The target was the tRNA(adenine(34)) deaminase from Natronomonas.

Target sequence: MPDFERFDHESHMAEAIDLAREAVDRGDRPFGSVLVVGDEVVMRESNRVLTEDDVRRHPELHLAYRALRELDAETRAEAVMYTSTEPCPMCSGGMRYAGFGRVVYSVGADEVVEFAGGEPATRASEILDCPVVGGVANEAGRAVHESFW

Starting minibinder sequence: VSERERKLRRLERRVSRRLRRRLRRTGRRSLTSREVYEVFRREHEKIFGMPIEEAGREVREKGLPGETPASLFQRLLRRYRPPLPPYQ

Predicted complex (target, then binder):
């Protein structure tokens, strides 16, 4: 098992947050994610739900899909998902199926309600069977949501 | 009114006209996100000479005032298709 505590969490999250900004620039919602193996980013995605008209194009779910096709189970179990916002239930299910070793987010689902309204979704930790850590680079992550909503 | 603001107003008029025409021809009450985006993307490139995301990045990095192309797209999308909830 890799030593996840030694990964550069702040740097990886900063990259996920930049991807969220790129999604906004394109006309999509403010969500971005990176998949990290051995402390190195191996895959990147941003939200494309609106511009591709595809509810499956959450970055987390799409990375889980790509990882299932491109990485073996052992490599996926050693991977960390860094995502700018806590995964929704759809994405959490997909990531559980992919078998990632850890999921790290910046902005919680409860915080998104402050910006976008609605009801908070089922929390990622209730669905995923790996450690889920929130609040990384929280202020920077929240700033993307604040400028969008 | 800056040239960018004039271009955005022109963009809004051209896209709205085309989207309304499509609704009339098809008898539909709303359009999909793809239908709105494809019209918007094409008209944006004609008027601005660059992709939407490049123009949006320029506005953000230079701190330009006013609406971005992406925010205009979001506004038009809400008019022709109700917005999706967060995460959906």
């Amino acid at each position: 098992m890799p030593d996840f505590e030694r990964f550069d969490h702040e740097s990886h999250m900063a990259e996920a947050i930049d991807l969220a900004r790129e999604a906004v620039d394109r006309g999509d919602r403010p969500f971005g994610s990176v998949l990290v193996v051995g402390d190195e980013v191996v895959m990147r995605e941003s939200n494309r739900v609106l511009t591709e008209d595809d509810v499956r194009r959450h970055p987390e779910l799409h990375l889980a899909y790509r990882a299932l096709r491109e990485l073996d189970a052992e490599t996926r179990a050693e991977a960390v998902m860094y995502t700018s916002t806590e995964p929704c239930p759809m994405c959490s299910g997909g990531m559980r199926y992919a078998g990632f070793g850890r999921v790290v987010y910046s902005v919680g689902a409860d915080e998104v309600v402050e910006f976008a309204g609605g009801e908070p979704a089922t929390r990622a930790s209730e669905i995923l069977d790996c450690p889920v850590v929130g609040g990384v680079a929280n202020e920077a992550g929240r700033a993307v949501h604040e400028s969008f909503w | 009114v800056s040239e960018r603001e004039r271009k955005l107003r022109r963009l809004e008029r051209r896209v709205s006209r085309r989207l309304r025409r499509r609704l009339r021809r098809t008898g539909r009450r709303s359009l999909t996100s793809r239908e709105v985006y494809e019209v918007f993307r094409r008209e944006h490139e004609k008027i601005f000479g660059m992709p939407i995301e490049e123009a949006g990045r320029e506005v953000r990095e230079k701190g330009l005032p006013g609406e971005t192309p992406a925010s205009l797209f979001q506004r038009l999308l809400r008019r022709y298709r109700p917005p999706l909830p967060p995460y959906q």

All structures and effects on binding described here were computed, not measured in an experiment.

The first design introduced A70N into binder helix 4, where alanine only grazed target V24 through G27. It was expected to be a stronger binder than the starting sequence and became the parent, the best design so far. N70 lay against target G27 and hydrogen-bonded to the backbone of V24 and D28, suggesting that its short amide satisfied main-chain groups that alanine could not.

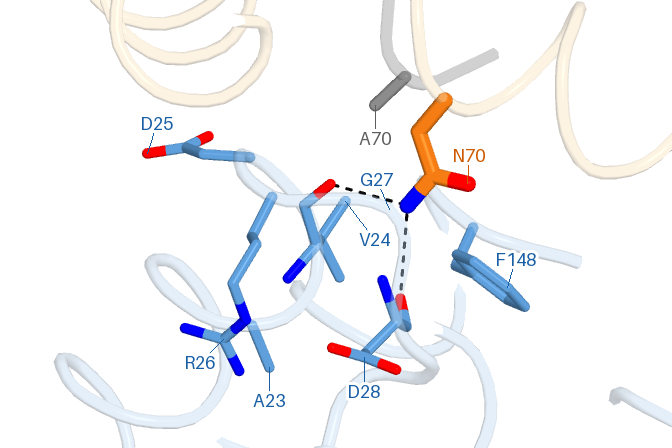
A70N beside target V24, G27 and D28, with the old side chain gray, the new one orange and target residues blue. These views use one predicted model apiece and draw its polar contacts as dashes; the text follows the consensus of the predictions, so the two can differ.

F73V replaced a helix 4 ring that rested on target G27. A weaker binder was expected, and the parent was kept. Valine hardly reached G27, although binder Y37 gained a hydrogen bond to the target R26 backbone. Glycine leaves the main chain exposed, and a flat ring probably covered it better.

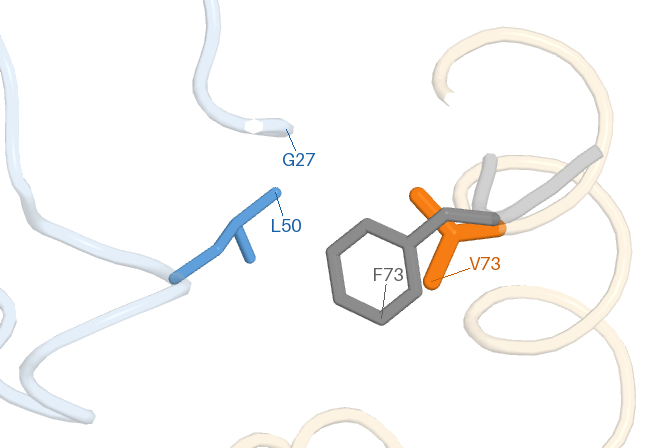
F73V with target G27 and L50.

S30Y, R34K, R57K and Q74R were made together. S30 had no lasting target contact, R34 touched target D53 and hydrogen-bonded to the E52 backbone, R57 grazed D25, and Q74 met F148 and the G27 backbone. This design was expected to be a much stronger binder, and all four mutations passed into the new parent. K34 formed a salt bridge with target E52, R74 lay against L50 and F148, and binder T32 and S33 gained contacts with D53. A better fit to the acidic E52–D53 loop may have helped, but no mutation could be credited individually.

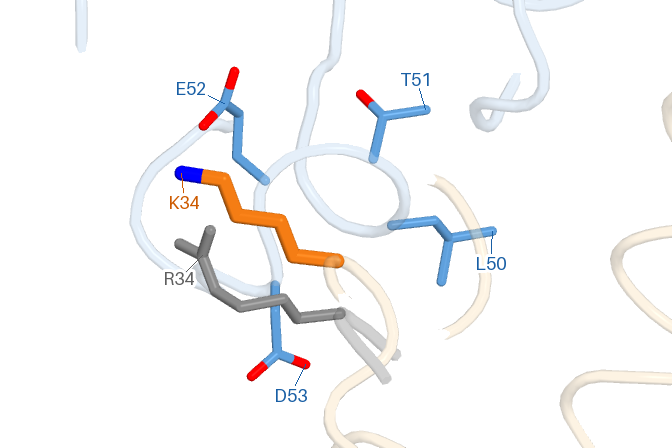
R34K with target E52 and D53.

Y37H, I52Y and R74I altered the binder's contacts with target R26 and T51 (Y37), R26 (I52), and L50 and F148 (R74). The combination was expected to be a much weaker binder and was dropped. No reliable binding arrangement emerged, leaving the cause unresolved.

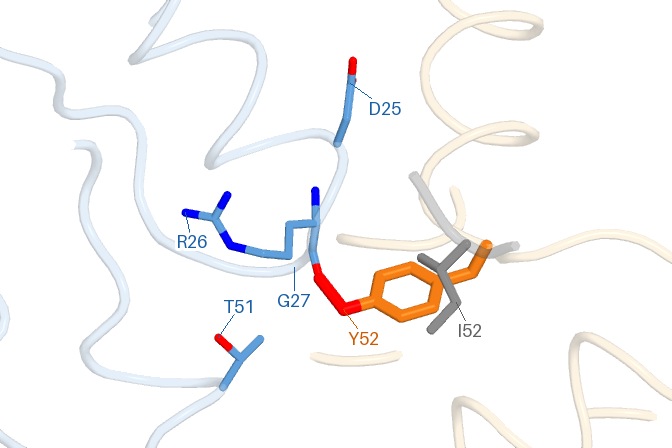
I52Y near target D25 and R26.

Y37F, N70L and F73L changed the residues that hydrogen-bonded to the target backbone at R26 (Y37) and at V24 and D28 (N70), along with the ring over G27. Compared with the parent, a much weaker binder was expected. F37 touched target G27, L50 and T51, L70 touched D25, and L73 scarcely met G27. Nonpolar contacts apparently did not make up for the lost hydrogen bonds and ring.

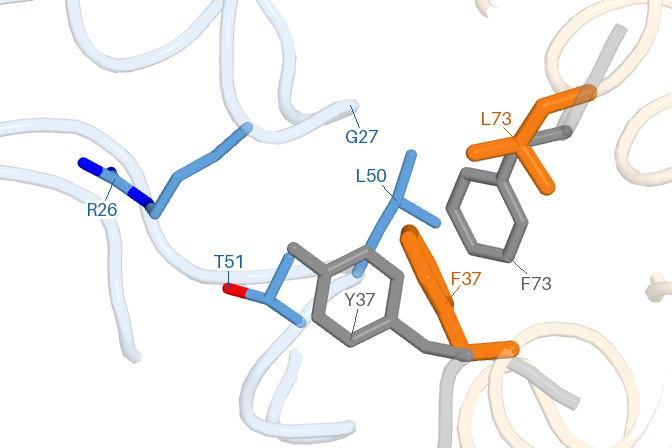
Y37F and F73L with target R26, G27, L50 and T51.

Another design combined K34Y, Y37F, K57E and R74L. In the parent, K34 paired with target E52, Y37 bonded to the R26 backbone, K57 brushed D25, and R74 touched L50 and F148. It was expected to be a much weaker binder and could not be placed reliably on the target. Losing positive charge near acidic target residues was one possible cause.

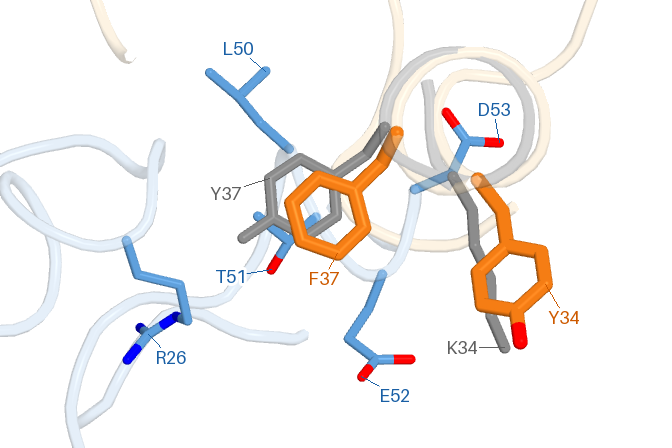
K34Y and Y37F overlaid on the parent's pose, with target R26, T51 and E52.

G56Y added a side chain in binder helix 3, where glycine just reached target D25. This mutation alone was expected to make a much weaker binder. The model settled on no dependable complex, perhaps because the helix passed too close to D25 to leave room for a ring.

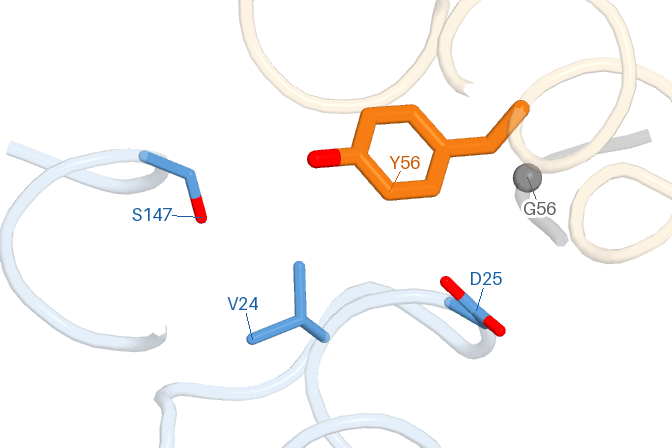
G56Y near target V24, D25 and S147.

G56K was then combined with R60E and Q88L. Besides G56 near target D25, these affected R60, which formed a salt bridge with D25 and lay against the like-charged R21, and Q88, which skimmed C88, P89, E119 and A121. The expectation was a much weaker binder, with no trustworthy docking. Crowding at position 56 or repulsion between binder E60 and target D25 could have been responsible.

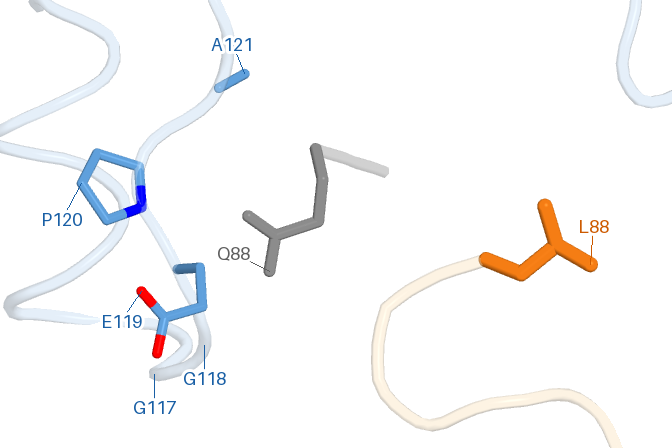
Q88L overlaid on the parent's pose, near target G117 through A121.

G56Y, R74K and R81D changed the glycine near target D25, the arginine against L50 and F148, and a loop arginine paired with D53. This design was expected to be a much weaker binder and had no well-defined position on the target. G56Y had done the same alone, so little could be learned about the other mutations.

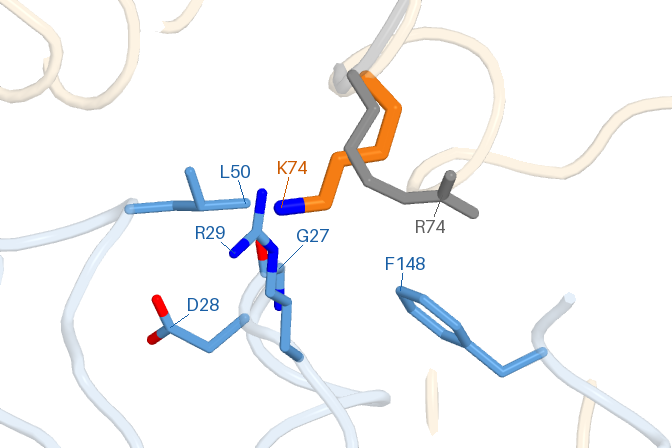
R74K overlaid on the parent's pose, with target L50 and F148.

L11A shortened a helix 1 residue that had no persistent contact with the target. The design was expected to be about as strong a binder as the parent, which was retained. A11 also stayed clear of the target, and the contacts lost by binder R74 and Y87 seemed to matter little.

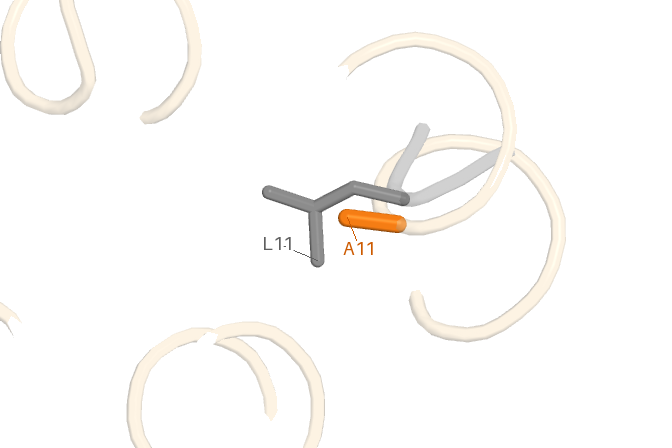
L11A, with no target residue close enough to be drawn.

K34D, F73W and L84F replaced the binder's partners for target E52, G27 and L50, respectively. Together they were expected to give a much weaker binder. No credible complex was obtained. An aspartate facing the acidic loop could have been repelled, and either larger ring could have crowded the interface.

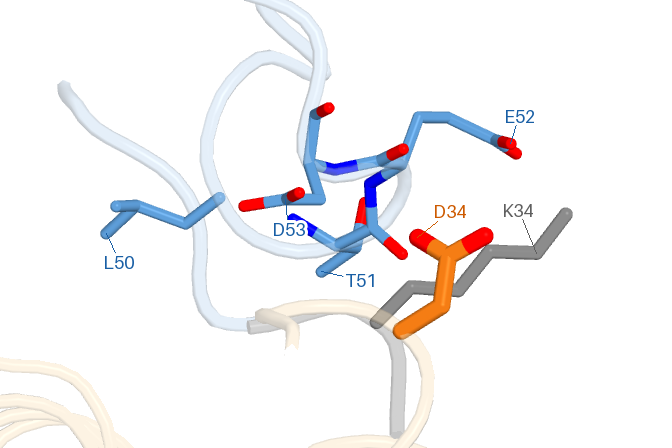
K34D overlaid on the parent's pose, with target E52 and D53.

L11A was tried again with R42E and R81H. Of the original residues, only R81 engaged the target, through its salt bridge with D53. A stronger binder was expected, and this design became the parent with all three mutations. None of the new side chains held a lasting target contact, but binder K34 now touched target D53, N70 touched V24, and R74 hydrogen-bonded to the F148 backbone while leaving L50. The R81 salt bridge thus appeared dispensable here, and the source of the gain was unclear.

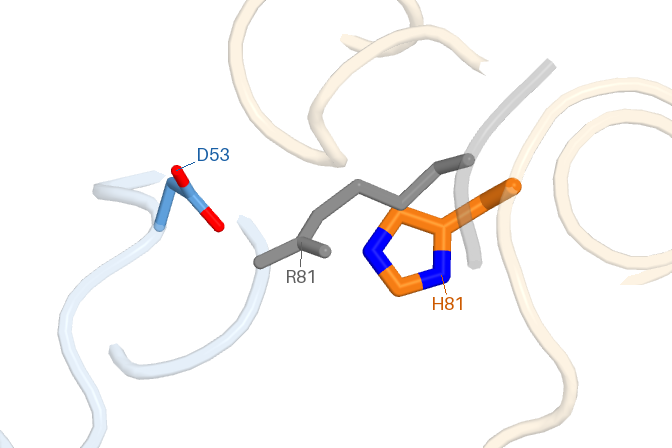
R81H with target D53.

Y37F, E53Q and R60F modified binder Y37 and E53, both against target R26, and R60, which paired with D25. The result was expected to be a much weaker binder than the new parent, and its placement was uncertain. Removing a hydroxyl and two charges may have left the target's D25–R26 stretch without suitable polar partners.

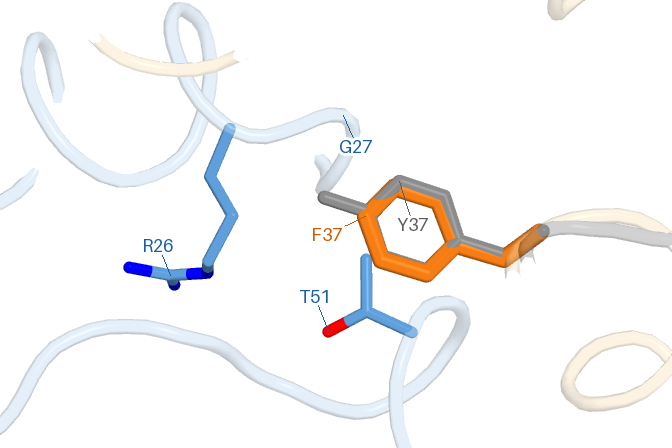
Y37F overlaid on the parent's pose, with target R26, G27 and T51.

I52R, N70M and P85W were introduced where I52 grazed target D25 and R26, N70 bonded to the V24 and D28 backbone, and P85 made a main-chain hydrogen bond to R29. A much weaker binder was expected, with no convincing bound structure. Methionine could not have reproduced the amide's bonds, though its share of the loss was not isolated.

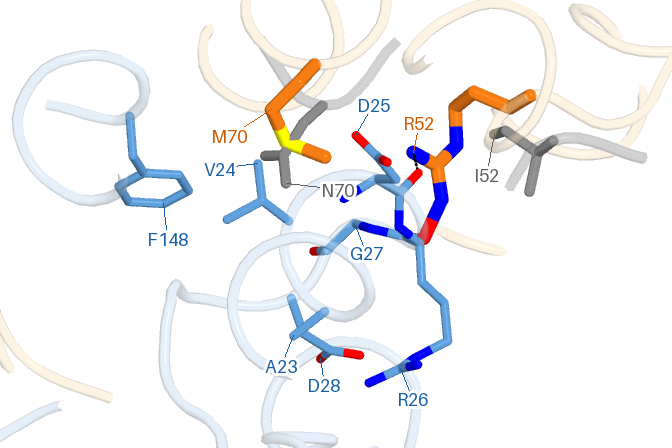
N70M and I52R near target V24 through D28.

K34V, G56A, L77V and L84F affected the lysine against target E52 and D53, the glycine near D25, and two leucines against L50. This design was expected to be a much weaker binder. A56 met target D25 and F84 spread over V49, L50 and V55, but V34 could not form the E52 salt bridge, V77 drew back from L50, and binder Y37 lost R26. These losses probably outweighed the added contacts.

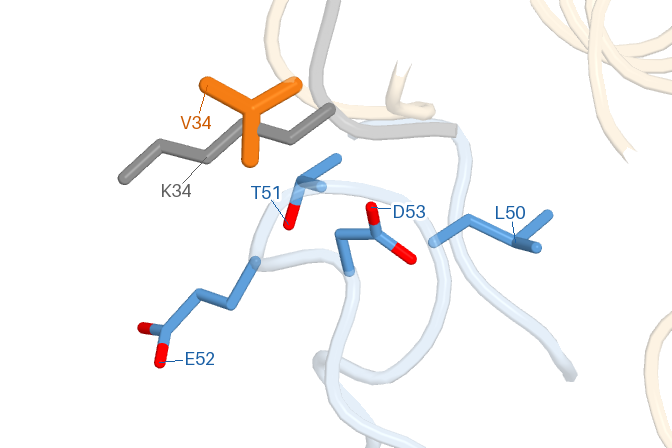
K34V with target E52 and D53.

F73L by itself exchanged the ring over target G27 for a branched side chain. It was expected to yield a much weaker binder. Leucine still touched G27, but binder Y37 no longer lay against target R26, nor K34 against D53. Together with F73V, this suggested that the ring's shape mattered beyond its hydrophobicity.

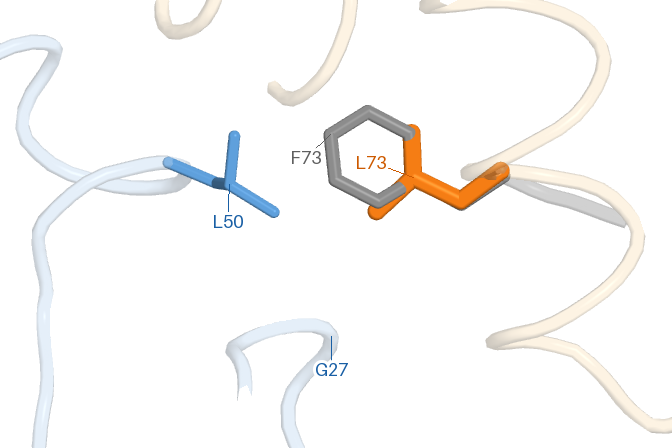
F73L with target G27 and L50.

S33A, Y37F, I52V and R74K came as a set. S33 had hydrogen-bonded to target D53 and the L50 backbone, Y37 to the R26 backbone and R74 to the F148 backbone, while I52 brushed D25 and R26. The design was expected to be a weaker binder. K74 and V52 preserved their predecessors' contacts, and binder E53 gained a salt bridge with target R26, so the missing hydroxyls at 33 and 37 were the likelier cause.

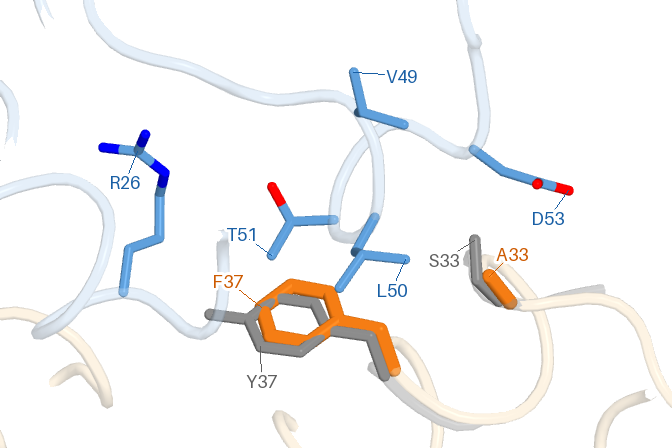
S33A and Y37F with target R26, L50, T51 and D53.

R74Y replaced the arginine that lay along target F148 and bonded to its backbone. Relative to the parent, a weaker binder was expected. Y74 touched target L50 and F148 and bonded to the G27 backbone instead, while binder N70 lost its bond to D28 and its close fit with V24 and G27. The ring may have gained its contacts at the asparagine's expense.

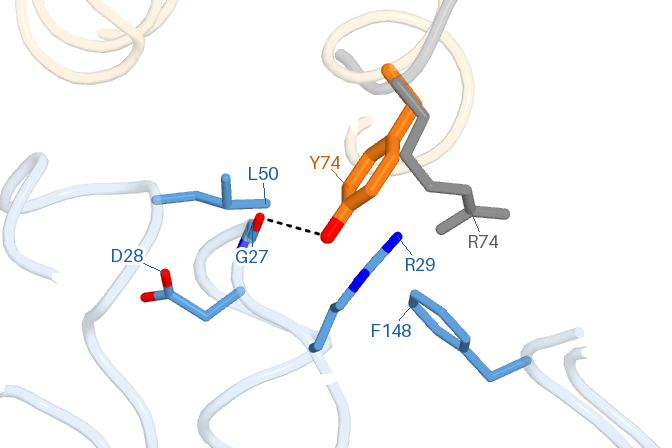
R74Y with target G27, L50 and F148.

N70Q added a methylene to the amide that bonded to the target backbone at V24 and D28. The expected outcome was a much weaker binder. Q70 bonded to the target D25 backbone instead, and binder Y37 and E53 lost their contacts with R26. The site seemed to require asparagine's exact reach.

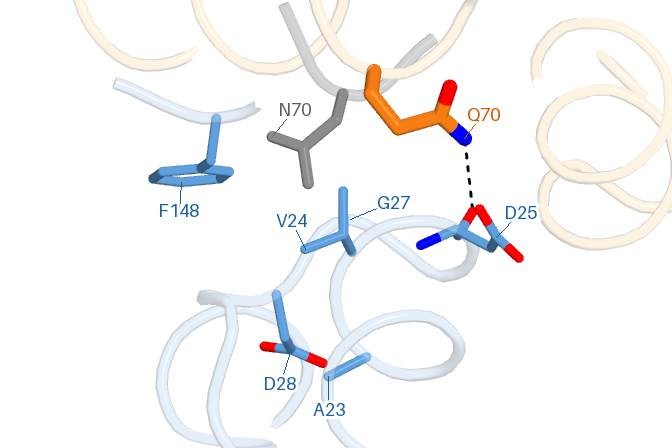
N70Q with target V24, D25 and D28.

The best design overall carried L11A, S30Y, R34K, R42E, R57K, A70N, Q74R and R81H. It had a confidently modelled interface and was expected to be a much stronger binder than the starting design.

Final sequence: VSERERKLRRAERRVSRRLRRRLRRTGRRYLTSKEVYEVFREEHEKIFGMPIEEAGKEVREKGLPGETPNSLFRRLLRRYHPPLPPYQ

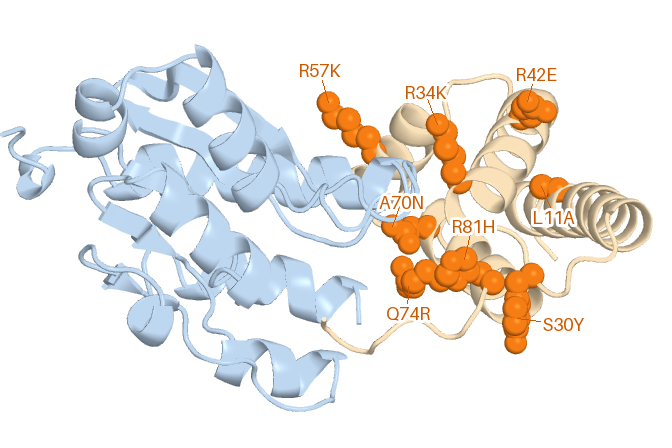
The final complex, with the target pale blue, the binder pale orange and side chains that differ from the start as orange spheres.

The predictions favored a binder fitted closely to the target's exposed backbone from V24 to D28. Single mutations supported a short amide at binder position 70, phenylalanine at 73 over target G27, and arginine rather than tyrosine at 74 against F148. Less direct evidence, from combined mutations, favored hydroxyls at Y37 for the target R26 backbone and at S33 for L50 and D53, positive charges at K34 and R60 for E52 and D25, and leucines at 77 and 84 against L50. The predictions argued against bulk at binder G56, a longer side chain at 70 and aliphatic replacements at 73, and more tentatively against acidic residues facing the target's carboxylates.